The patch this nanobody covered on its target, a SpoIIAA-like protein from Mariprofundus, was built around a strand near the N-terminus, with a short helical turn at one end and the tip of a longer helix alongside. It offered exposed backbone, aromatic rings and several charged side chains.

Target sequence: MAIERIYFEAENFVLTLIYGKLTNSELTTHVVEMNRDYNHIKGVRELADCRFLTDVSELTGSAVLHSAELEEGNSRVIGGRGAIVATSDLIYGLANMYAAVASNIRDESRVFRSMDEALQWLEIDPIRAEVESLISEEAYQQRNRASIK

Starting nanobody: QVQLQESGGGLVQAGGSLRLSCAASEHTYSTYAVGWFRQAPGKEREFVAAIIVPSGSTYYADSVKGRFTISRDNAKRTQYLQMSSLKPEDTAVYYCAAKLASGSPYSADNYNYWGQGTQVTVSS

All structures and binding outcomes here were predicted by computer, and none was measured. Residues are numbered sequentially along each chain, without an antibody numbering scheme. A script chose the mutations, always in the nanobody, and each mutant was compared with the baseline, the best design up to that point.

## Mutant 1: T31M and A101D

T31, in CDR1, made a backbone-to-backbone hydrogen bond with target Y7, while A101, in CDR3, brushed target E4, R5 and I6. Against the starting design, the pair sharply lowered predicted affinity. No reliable binding pose emerged. Aspartate may have been repelled by E4, or methionine may have crowded the strand.

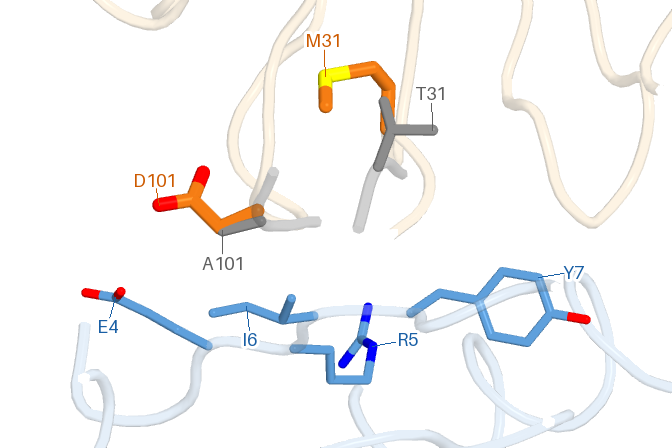
T31M and A101D near target E4, R5, I6 and Y7, with old side chains in gray, new ones in orange and target residues in blue. Throughout, dashed lines are the polar contacts of just the one model drawn; only those that persist from model to model count as bonds in the text.

## Mutant 2: Y32K and S102L

Y32, in CDR1, rested against target D37 and hydrogen-bonded to it. S102, in CDR3, lay against target R5 and bonded to its backbone. After these mutations, predicted affinity was far lower, and the complex could not be modelled with confidence. Lysine removed a ring and leucine replaced a small polar group with a greasy branch, so either could have spoiled the fit.

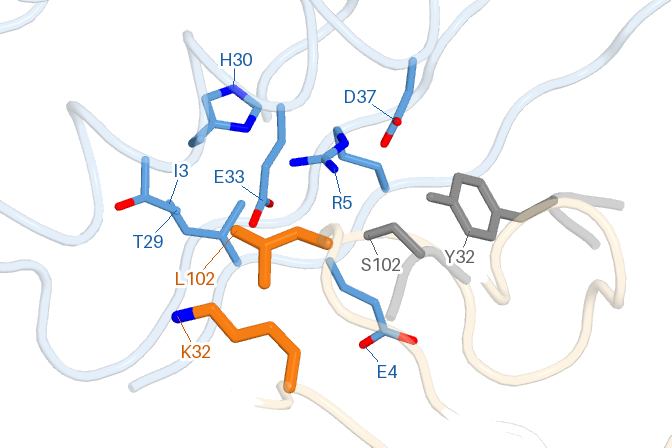
Y32K and S102L, with target residues including E4, R5, E33 and D37.

## Mutant 3: Y32F and I52R

Here the loss of Y32's hydroxyl, beside target D37, came with a change to I52, a CDR2 residue that only grazed D37. Predicted binding was impaired. The pose was uncertain, leaving no contacts to explain why. Phenylalanine keeps the ring, so arginine was the more drastic change chemically, but the two were not tested separately.

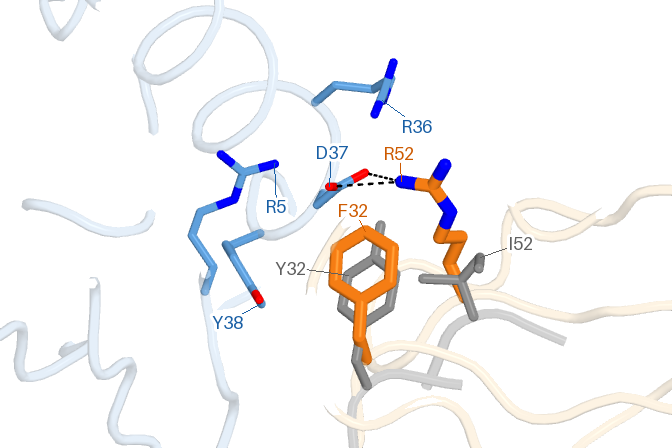
Y32F and I52R beside target R5, R36, D37 and Y38.

## Mutant 4: T31S and P54R

T31 held the backbone of target Y7. P54, in CDR2, nestled against target Y7, D37 and Y38, and its backbone bonded to target H40. The predicted effect was strongly detrimental, with no dependable pose. Compact, rigid proline probably suited that aromatic corner better than a long charged chain, though losing threonine's strand-favoring branch may also have mattered.

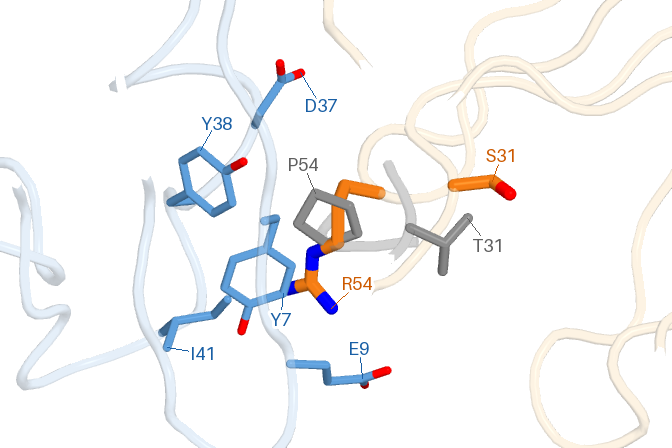
T31S and P54R near target Y7, E9, D37, Y38 and I41.

## Mutant 5: Y32I and L100R

Y32 leaned on target D37, and L100, in CDR3, had only light contact with target R5, I6 and Y7. Together the mutations lowered predicted affinity, and the nanobody's placement became unclear. Isoleucine may have been a poor substitute for a broad, flat ring.

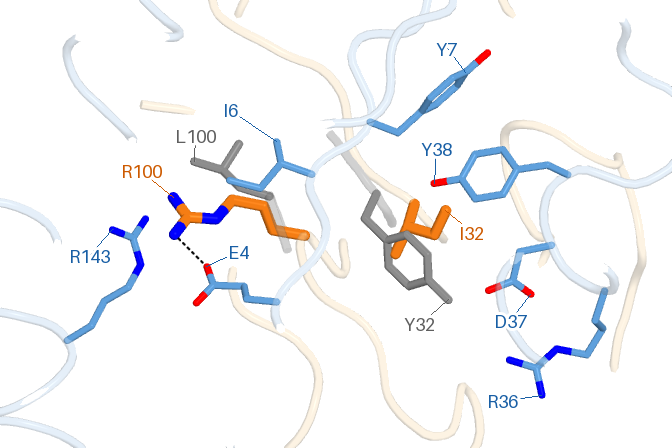
Y32I and L100R among target I6, Y7, D37, Y38 and R143.

## Mutant 6: S55Q and S102K

Both serines sat directly against the target, S55 of CDR2 on D37 and S102 on R5. With both replaced, computed affinity was much lower and no convincing pose remained. These close approaches may have had little room for longer side chains, and lysine would also have brought a positive charge toward R5.

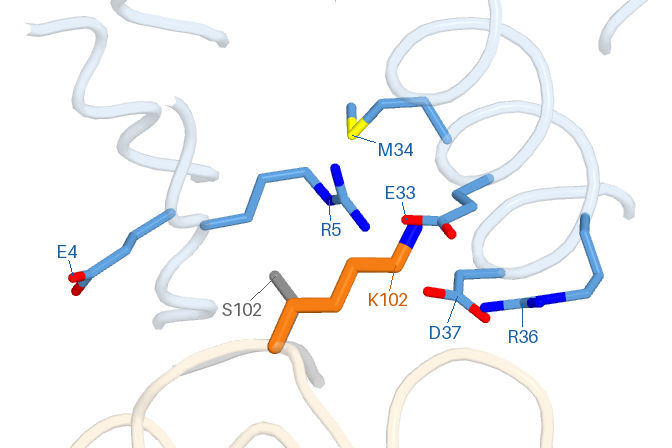
S102K laid onto the earlier design's pose, near target E4, R5, E33 and D37.

## Mutant 7: T31L and V53F

T31 and the CDR2 residue V53 both met target Y7, one through its backbone and the other by packing. Predicted binding was severely impaired, and the model could not settle on an arrangement. Both positions traded a compact beta-branched residue for a larger one, which may have obstructed the approach to the strand.

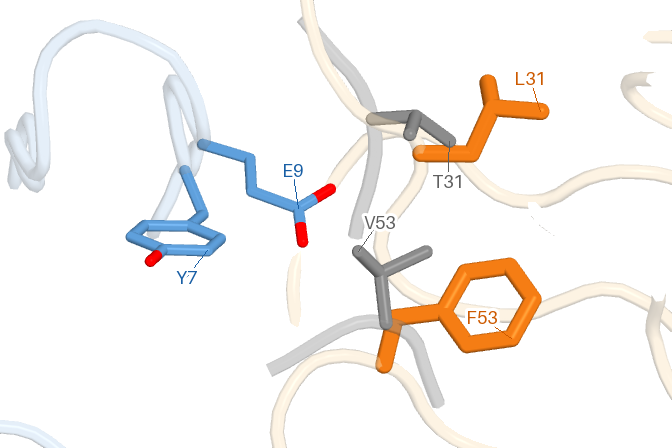
T31L and V53F next to target Y7 and E9.

## Mutant 8: S55G and A101Q

S55 touched target D37, and A101 skimmed target E4, R5 and I6. The effect on modelled binding was highly detrimental, with no trustworthy pose. Glycine may have loosened CDR2. Alternatively, since neutral glutamine fared as poorly as the earlier aspartate, position 101 may have been short of space.

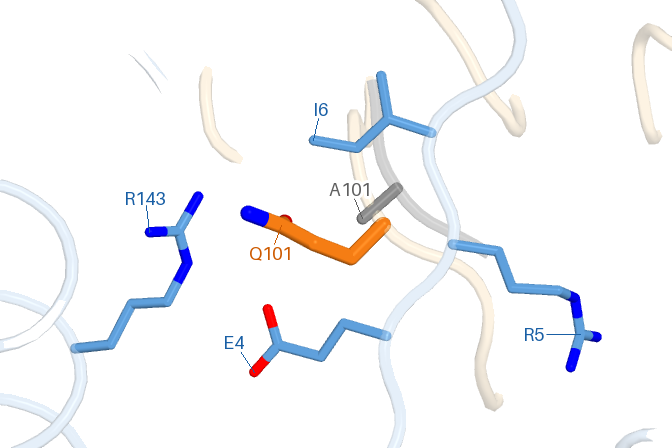
A101Q beside target E4, R5, I6 and R143.

## Mutant 9: T28H and S30A

In CDR1, T28 had no lasting contact with the target, while S30 lay against target F8. The pair raised predicted affinity and became the new baseline.

H28 reached target E11, touching it and forming a hydrogen bond, and A30 kept the contact with F8. Histidine can donate a hydrogen bond to a carboxylate, and alanine's methyl group suits a nonpolar ring, so either could have helped.

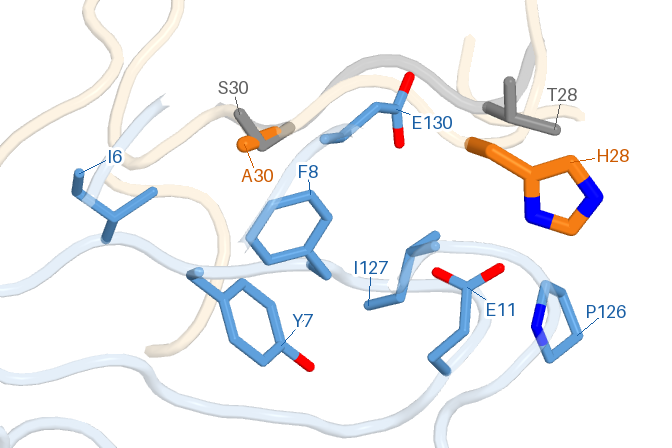
T28H and S30A, with target residues including F8, E11, P126 and E130.

## Mutant 10: Y32F and V53I

In the new baseline, Y32 hydrogen-bonded to target R36 and D37, and V53 touched target Y7 and E9. After these mutations, predicted affinity was higher, and both were carried forward.

F32 gave up the hydrogen bonds but packed against target Y7, D37 and Y38, while I53 kept only the E9 contact. Elsewhere, S55 gained a backbone-to-backbone bond with target D37, as did L100 with target Y7. P54 lost its bond to target H40, and S102 lost one of its bonds to the R5 backbone.

The interface seems to have resettled around better aromatic packing. Y32F had also appeared in mutant 3, so that loss probably reflected I52R or the different background.

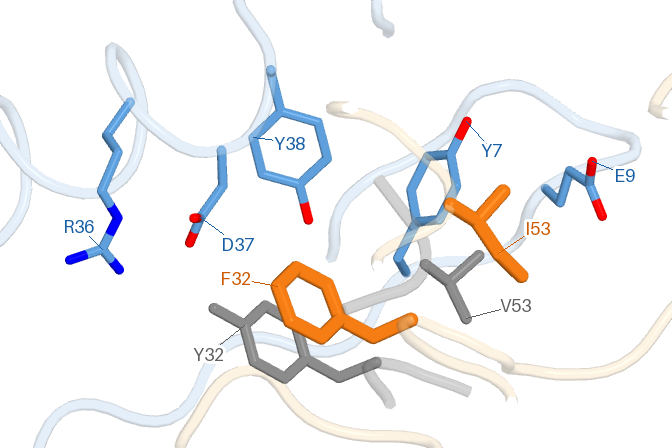
Y32F and V53I among target Y7, E9, R36, D37 and Y38.

## Mutant 11: F32L and L100F

F32 sat against target Y7, D37 and Y38, and L100 was paired with the Y7 backbone. Predicted binding was badly impaired, and no pose was well supported. Every mutant lacking a ring at position 32 had now lost ground, suggesting that a hydrophobic side chain alone was not enough there. Phenylalanine at 100 may also have been too wide.

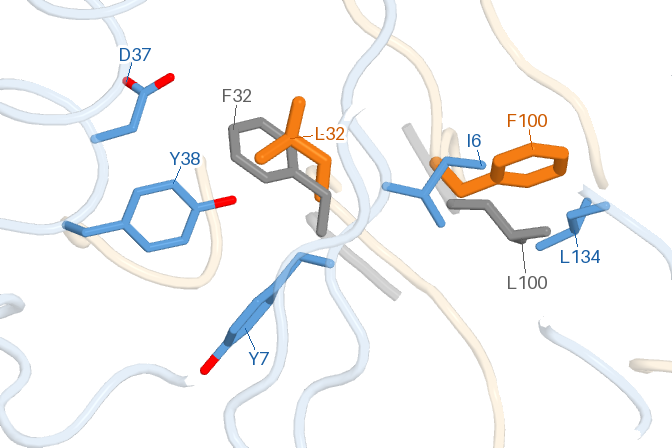
F32L and L100F near target I6, Y7, D37, Y38 and L134.

## Mutant 12: H28T and L100R

H28 bonded to target E11 and touched target P126, while L100 held the backbone of target Y7. The predicted effect was favorable, making this mutant the baseline.

The restored T28 made only glancing contacts, so the E11 bond was evidently dispensable. R100 kept the Y7 bond and added packing against target I6, probably through its long aliphatic stem. It also lay near the like charge of target R143, so charge pairing did not explain the gain. L100R had been part of mutant 5, which pointed to Y32I or the older background as the problem there.

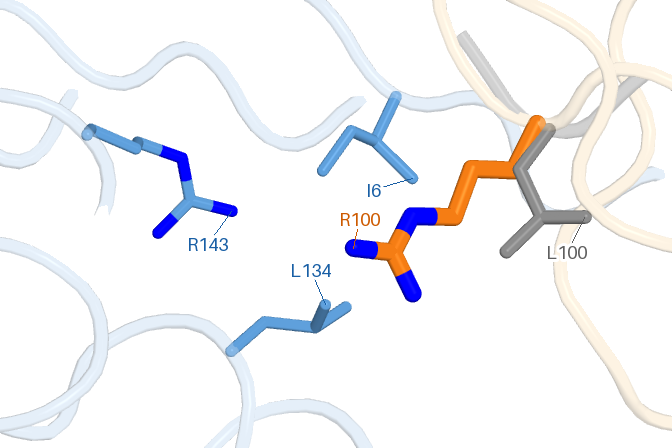
L100R beside target I6, L134 and R143.

## Mutant 13: Y29V and R100H

Y29, in CDR1, lightly touched target F8 and E130. R100 lay along target I6 and bonded to the Y7 backbone. The two mutations greatly lowered predicted affinity.

V29 made no consistent contact. H100 still touched I6, but its backbone bond to Y7 was gone, and S102 lost a hydrogen bond to target R5. A ring at position 100 may have disturbed CDR3's alignment with the strand, which would also fit mutant 11. Y29 might have been supporting the shape of CDR1 as well.

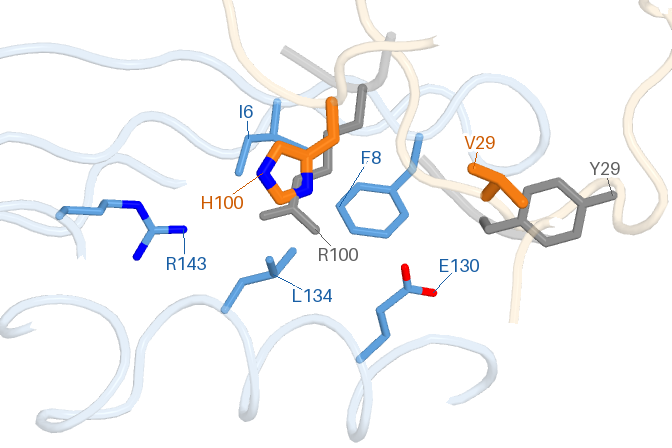
Y29V and R100H near target I6, F8, E130, L134 and R143.

## Mutant 14: A30Y and P54Q

A30 rested on target F8, and P54 on target Y7, D37 and Y38. After the change, expected affinity was far lower and the pose was unresolved. Tyrosine may have been too large where serine and alanine had fitted, and glutamine, like arginine before it, lacked proline's compact ring.

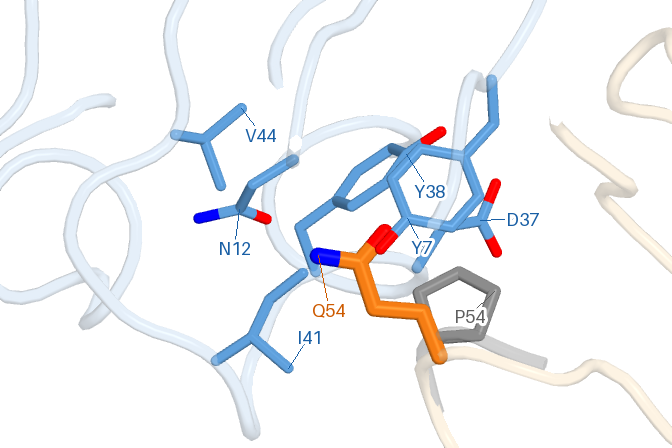
P54Q laid onto the earlier design's pose, near target Y7, D37, Y38 and I41.

## Mutant 15: S55R and S102Y

S55 and S102 each made close contact and a backbone-to-backbone bond, with target D37 and R5 respectively. Predicted binding was heavily impaired, with no credible pose. Although arginine could in principle pair with D37, both replacements added considerable bulk where the chains came close, a likely cause of the loss.

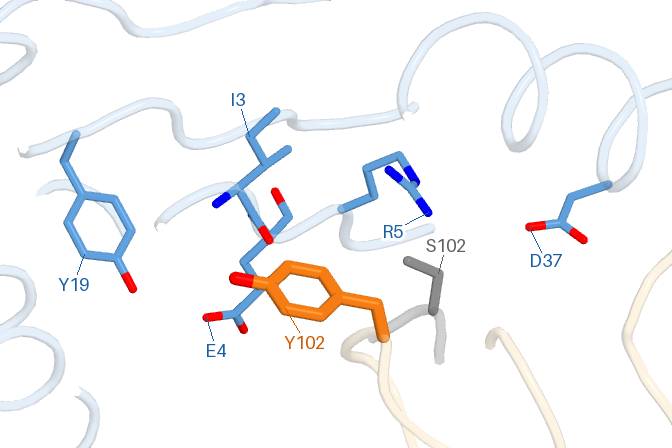
S102Y laid onto the earlier design's pose, near target I3, E4, R5 and Y19.

## The best design

Mutant 12 was the best overall, carrying S30A, Y32F, V53I and L100R. Its interface was modelled with confidence, and its predicted binding was far better than that of the starting nanobody.

Final nanobody: QVQLQESGGGLVQAGGSLRLSCAASEHTYATFAVGWFRQAPGKEREFVAAIIIPSGSTYYADSVKGRFTISRDNAKRTQYLQMSSLKPEDTAVYYCAAKRASGSPYSADNYNYWGQGTQVTVSS

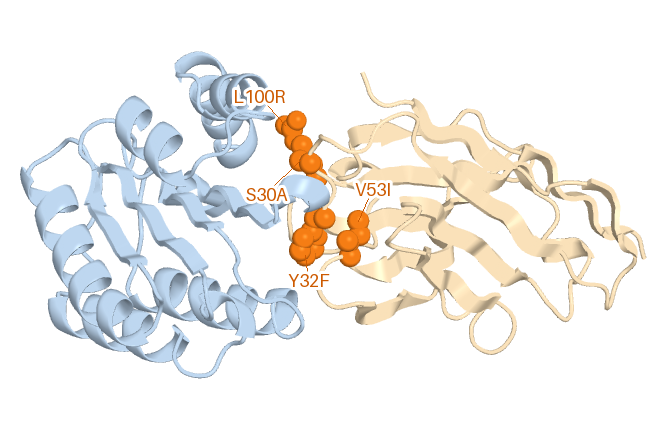
The final complex, with the target in pale blue, the nanobody in pale orange and side chains that differ from the start as orange spheres.

## What this target wants

The predictions favored a binder that hydrogen-bonds directly to the target's backbone: T31 and R100 to target Y7, S102 to target R5, and S55 to target D37. Around those bonds, they favored an aromatic ring at 32 and proline at 54 against target Y7, D37 and Y38. A small residue at 30 suited target F8, and a long, flexible one at 100 suited target I6. Target E9 was met by I53 and by salt bridges from framework R72 and R77, neither of which was mutated.

Because mutations came in pairs, rules for single positions remain inferences. Still, the predictions argued against extra bulk at 30, 31, 55, 101 and 102, a ring at 53 or 100, and removing the ring at 32 or the proline at 54. They favored compact side chains wherever the two backbones met most closely, with the flexible R100 as the exception.